# Recognition of a RimJ/RimL acetyltransferase by a minibinder

The target is a RimJ/RimL family protein N-acetyltransferase from Agrobacterium, or possibly one domain of it. The binder is an 83-residue miniprotein.

Target sequence: MADFVAKGLGLDIHDMAPFTAIGFEIGGQLVAGVVYNNFRTHDIQLTAFSTDNRWLSKNSLRTIFSYPYIQLGCVRTTAVTGRANKRTRKLLRGLGYKLEGVHPKAVDGKQTAISYGMVREDCRWIT

Starting binder sequence: QILRTEETVSPDGREYARRQRVRDENGREYDVVIQTLLSPADVDGALEEMRSMSREEARAFLARYRIVLSEAQRARLLELRDQ

The site centers on a target β-strand running from Phe19 to Ile26, together with the preceding loop at Pro18 and nearby helical residues such as Leu72. In the starting design, the binder's third strand pairs with this strand: binder Asp31, Val33, Gln35 and Leu37 form backbone hydrogen bonds with target Glu25, Gly23, Ala21 and Phe19, respectively.

All structures and binding outcomes here are computed, and none has been measured. Each trial applies a mutation to the baseline, the best design so far.

## 1. R66L

R66L leaves predicted affinity essentially unchanged. Arg66, in a binder loop, rests against target Pro18, whereas leucine only grazes Pro18 and target Phe39. Binder Gln35 meanwhile gains contact with target Phe19. The arginine appears dispensable, and the starting design remains the baseline.

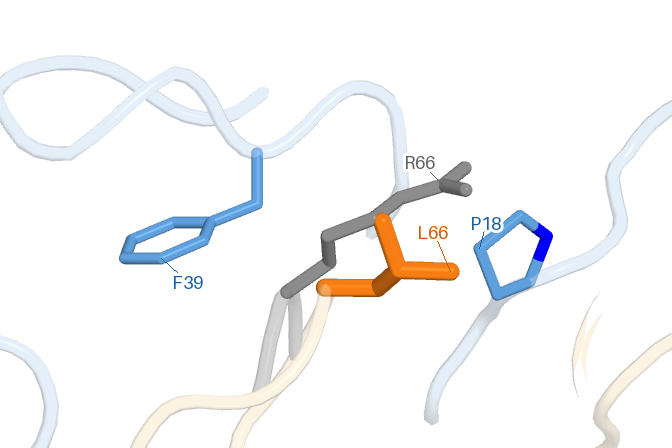
R66L beside target Pro18 and Phe39, with the old side chain in gray, the new one in orange and target residues in blue. Dashes in these pictures mark polar contacts in a single prediction; the discussion ignores those that don't recur across predictions.

## 2. I34Y

I34Y is computed to be neutral and is not kept. On the binder's third strand, Ile34 lightly brushes target Met1, Thr20, Ala21 and Ile22. Tyrosine settles more firmly against Ile22, but the hydrogen bond from binder Thr36 to target Thr20 disappears. The gain and the loss may cancel.

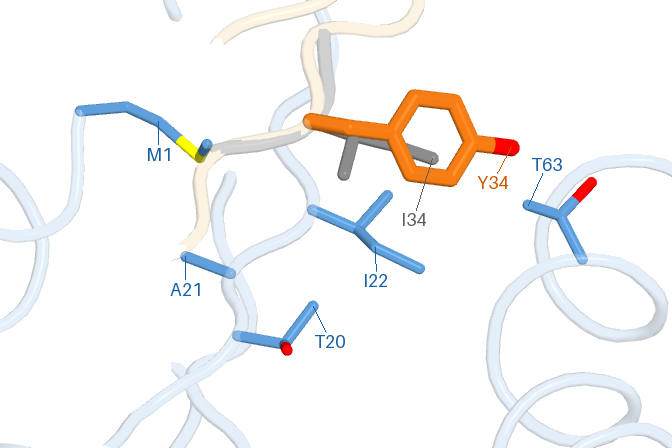
I34Y with target Met1, Thr20, Ala21, Ile22 and Thr63.

## 3. V68N

With V68N, predicted affinity holds steady and the baseline stands. The binder's loop valine lies against target Gln71 and Leu72. Asparagine retains only Leu72, while binder Gln35 picks up target Met1 and Phe19. Tolerance of a polar replacement suggests that the valine's hydrophobic contact contributes little.

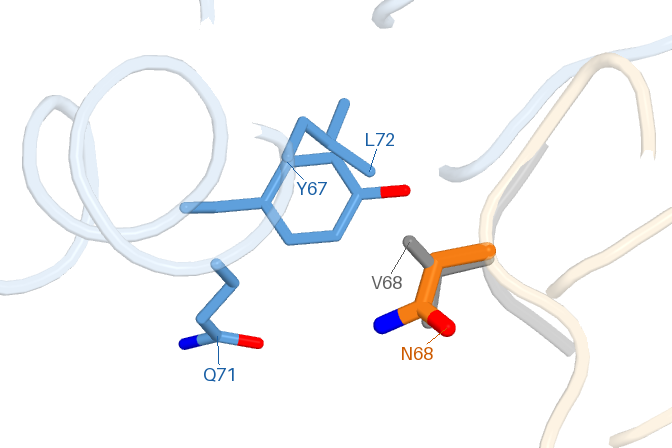
V68N near target Tyr67, Gln71 and Leu72.

## 4. D42L

D42L is expected neither to help nor to hurt, so aspartate stays. This position in the binder's first helix contacts target Pro18 with either side chain. Leucine is in principle a better match for proline's nonpolar ring, but no benefit emerges, even with an added contact between binder Gln35 and target Met1.

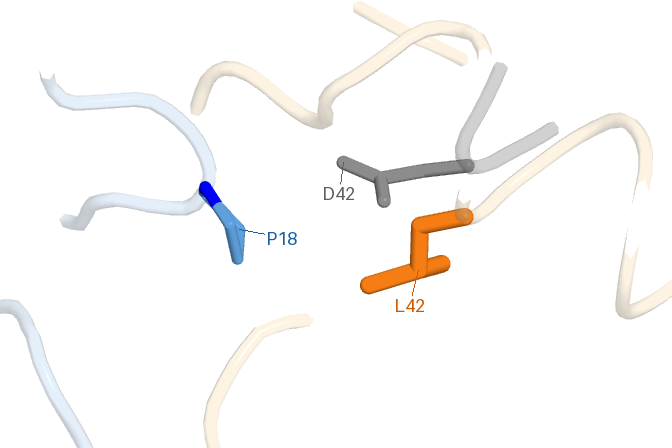
D42L next to target Pro18.

## 5. L37I

Predicted affinity falls sharply with L37I, which is discarded. Binder Leu37 both hydrogen-bonds to the backbone of target Phe19 and packs against that residue. With isoleucine, the binder can no longer be placed reliably on the target. Moving the branch to the β-carbon may crowd the paired strands or spoil the fit to Phe19. Similar size and hydrophobicity do not make these isomers interchangeable.

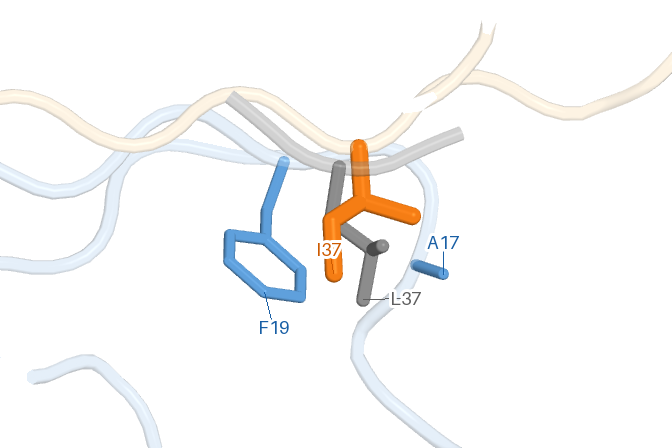
L37I with target Ala17 and Phe19.

## 6. D31E

D31E makes no appreciable difference to predicted affinity and is not adopted. Like aspartate, glutamate on the binder's third strand pairs with the backbone of target Glu25 and places a negative charge near its carboxylate. The extra methylene alters neither relationship.

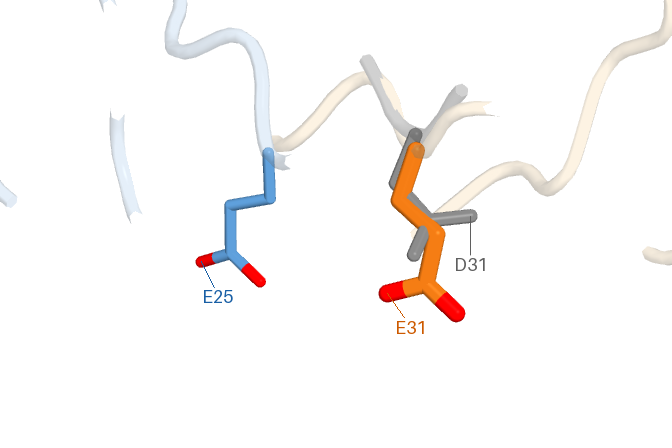
D31E opposite target Glu25.

## 7. I34T

Predicted affinity rises with I34T, and this design becomes the baseline. Threonine makes the same glancing contacts as isoleucine with target Met1, Thr20, Ala21 and Ile22, so the contacts do not explain the gain. One possibility is that a smaller, more polar residue suits this loosely packed spot while preserving the β-branching that favors a strand.

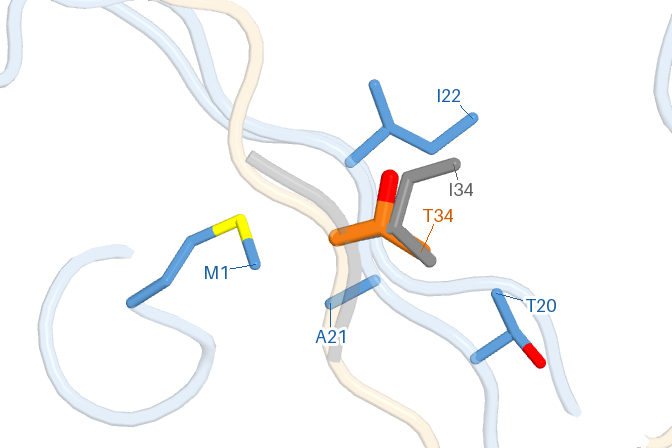
I34T among target Met1, Thr20, Ala21 and Ile22.

## 8. R19E

R19E leaves predicted affinity level with the new baseline and is not retained. Arg19, on the binder's second strand, forms a salt bridge with target Glu25, and glutamate replaces that attraction with neighboring like charges. The bridge therefore seems to add little, as is common where water screens a charge pair.

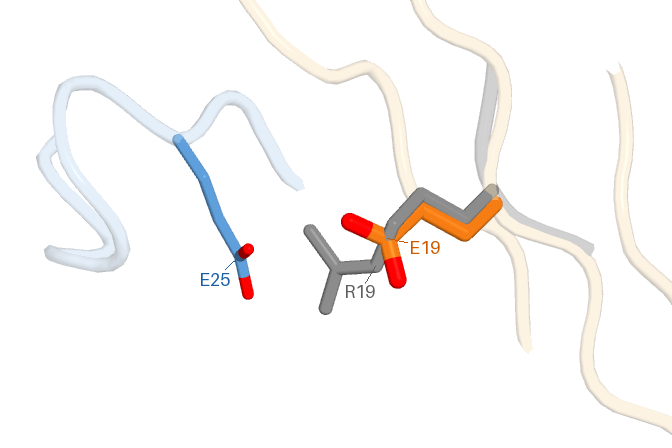
R19E and target Glu25.

## 9. I67V

The computed effect of I67V is negligible, and isoleucine stays. Binder Ile67 reaches from its loop to target Pro18 and Phe19, while the shorter valine reaches only Pro18. This contact with Phe19 appears to be secondary.

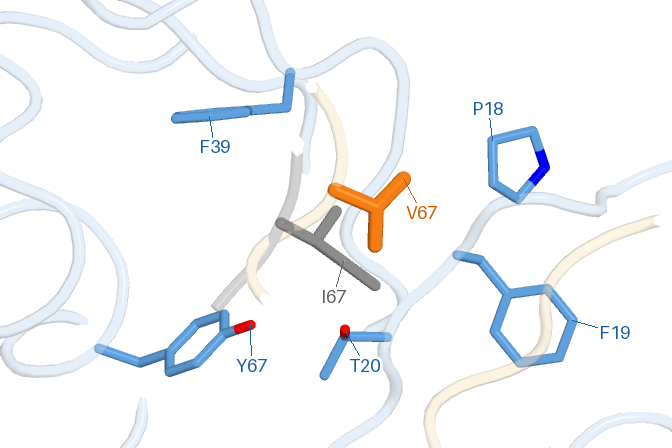
I67V with target Pro18, Phe19, Thr20, Phe39 and Tyr67.

## 10. V33F

V33F is computed to be strongly unfavorable and is rejected. Binder Val33 lies against target Met1 and Glu25 and hydrogen-bonds to the backbone of Gly23. Phenylalanine preserves all of this and also reaches target Leu30, so no lost contact accounts for the result. The ring may be too bulky to sit over the paired strands without strain.

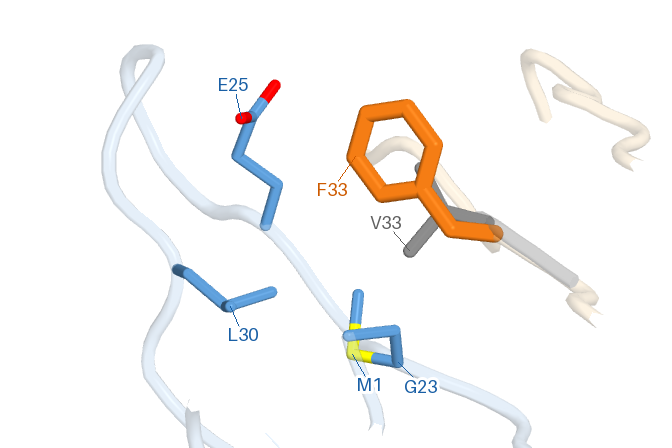
V33F amid target Met1, Gly23, Glu25 and Leu30.

## 11. R66A

Predicted affinity is about the same after R66A, and the baseline is unchanged. In that baseline, binder Arg66 only skims target Phe39, and alanine has no persistent target contact. As with leucine earlier, neither the length nor the charge of arginine seems to be needed.

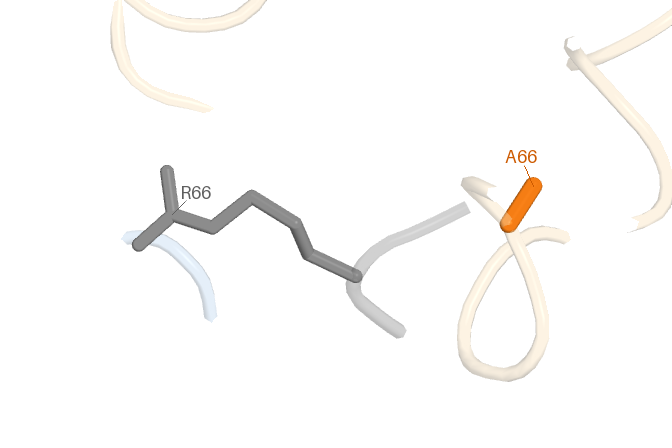
R66A, with the old binder superimposed on the new pose and no target residue near enough to show.

## 12. D31R

D31R causes a large decrease in predicted affinity, so Asp31 is retained. A positive charge might seem the natural partner for target Glu25, yet the aspartate's backbone pairing gives way to a complex with no dependable predicted arrangement. The cause is uncertain. Since glutamate is tolerated, an acidic residue may support the binder's own sheet, perhaps by balancing binder Arg19.

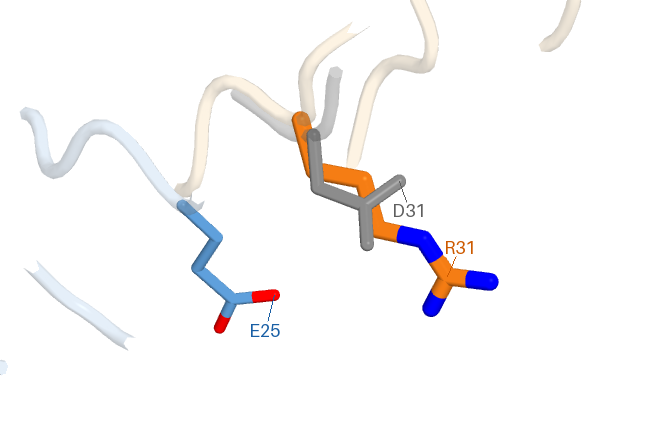
D31R with target Glu25.

## 13. D31E

Tried again, now alongside Thr34, D31E is once more computed to be neutral and is not kept. The backbone hydrogen bond to target Glu25 and the proximity of like charges both persist. Binder Gln35 gains contact with target Met1, without evident benefit.

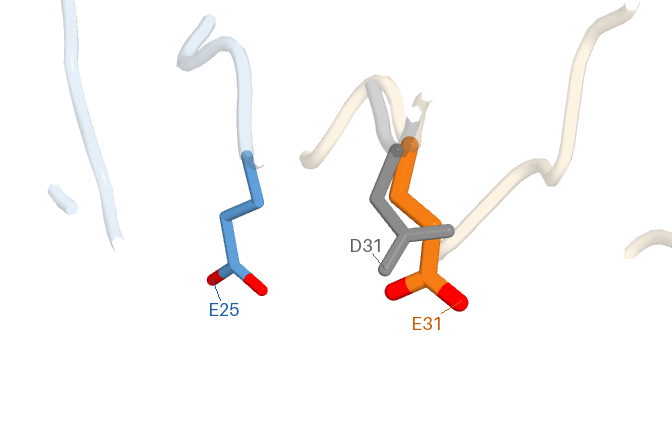
D31E beside target Glu25.

## 14. Y65L

Y65L has little effect on predicted affinity, and tyrosine remains. Binder loop residue Tyr65 makes marginal contact with target Phe39, while leucine makes no lasting contact with the target. Binder Asp42 also loses its packing against target Pro18, which suggests that both interactions are peripheral.

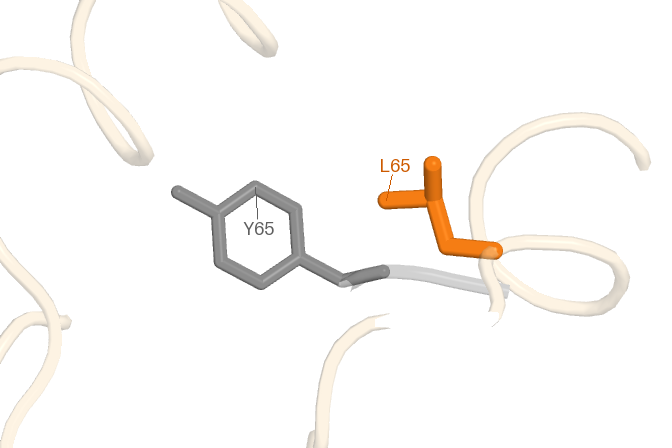
Y65L, with no target residue close enough to be drawn.

## 15. V68P

V68P increases predicted affinity and joins I34T in the baseline. Binder Val68 at this stage packs only against target Leu72, whereas proline engages both Leu72 and Phe39. Its compact ring may fit well between the aliphatic and aromatic side chains, and its restricted backbone may steady the loop. Asparagine, which lacks such a ring, offered no predicted gain.

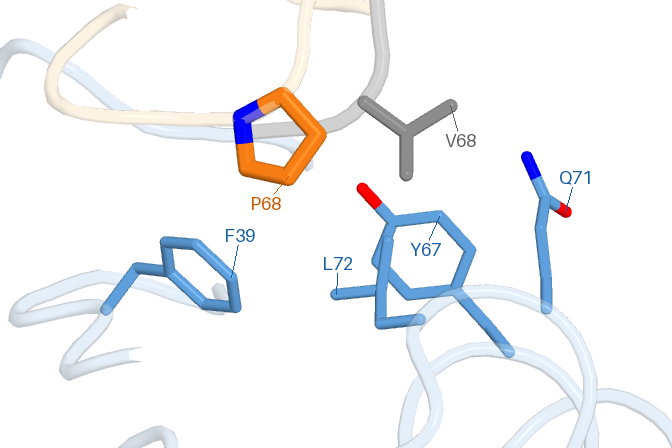
V68P with target Phe39, Tyr67, Gln71 and Leu72.

## 16. P68Y

P68Y is expected to hurt binding, so proline is carried forward. Tyrosine keeps target Leu72 and adds target Tyr67 and Gln71, but gives up Phe39. The broader contact apparently cannot replace the Phe39 packing, the rigidity of proline, or both.

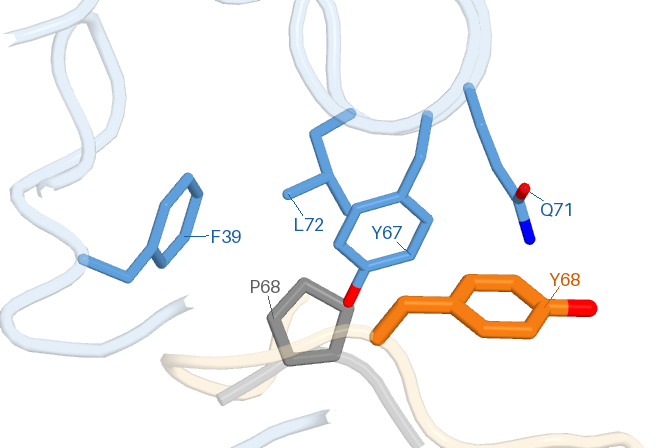
P68Y near target Phe39, Tyr67, Gln71 and Leu72.

## 17. S39F

Predicted affinity decreases with S39F, which is set aside. Binder Ser39, in the loop after the third strand, just reaches target Ala17. Phenylalanine presses against Ala17 and Pro18, and binder Gln35 gains target Phe19. However, binder Arg66 loses Pro18 and binder Ile67 loses Phe19. Similar losses were tolerated separately, so the cost may reflect a wider displacement of that loop by the ring.

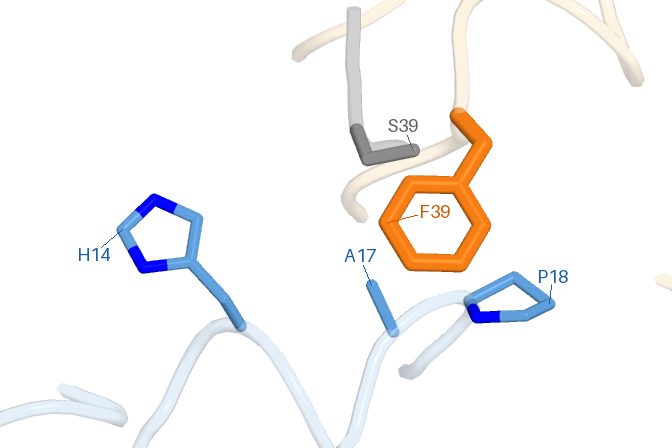
S39F beside target His14, Ala17 and Pro18.

## 18. V32A

V32A is computed to be unfavorable, and valine is kept. Either residue on the binder's third strand touches target Phe24, while target Asn59 switches its hydrogen bond from binder Glu25 to binder Tyr30. Alanine probably covers less of the aromatic ring, and it is also a poorer strand former.

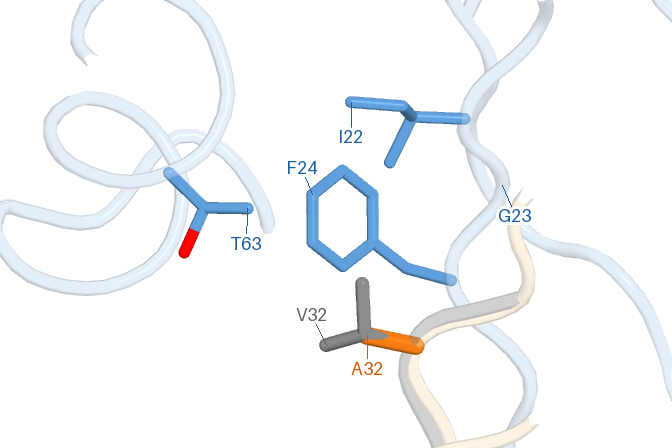
V32A with target Ile22, Gly23, Phe24 and Thr63.

## The resulting design and what the target favors

The best design is I34T+V68P. Its predicted affinity is far higher than that of the start, and its interface is modelled with confidence.

Final binder sequence: QILRTEETVSPDGREYARRQRVRDENGREYDVVTQTLLSPADVDGALEEMRSMSREEARAFLARYRIPLSEAQRARLLELRDQ

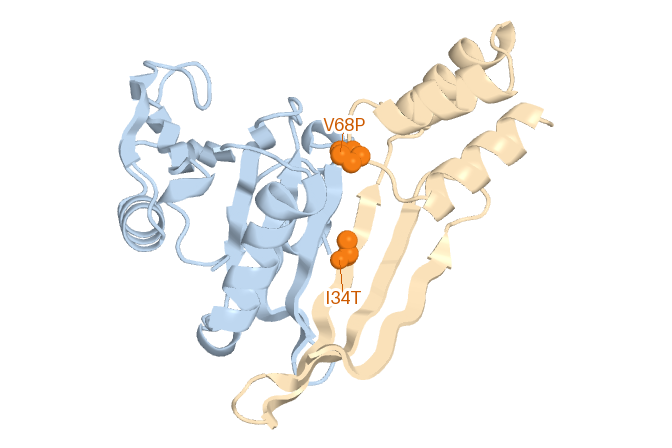
The final complex, with the target in pale blue, the binder in pale orange and the side chains of Thr34 and Pro68 as orange spheres.

The predictions favor a binder that pairs a strand with target Phe19 through Glu25, using the backbones of binder positions 31, 33, 35 and 37. Along that strand they prefer an acidic residue at 31, valine at 32 against target Phe24, a compact valine at 33, threonine at 34 and leucine at 37 against target Phe19. Beyond it, they favor proline at 68, in contact with target Phe39 and Leu72. Binder positions 19, 42, 65, 66 and 67 tolerate the replacements tried.

The changes to avoid, on these predictions, are isoleucine at 37, arginine at 31 and phenylalanine at 33, followed by alanine at 32, phenylalanine at 39 and tyrosine in place of Pro68. At this site, modelled affinity appears to depend more on side-chain shape around the paired strands than on added bulk or a complementary charge for target Glu25.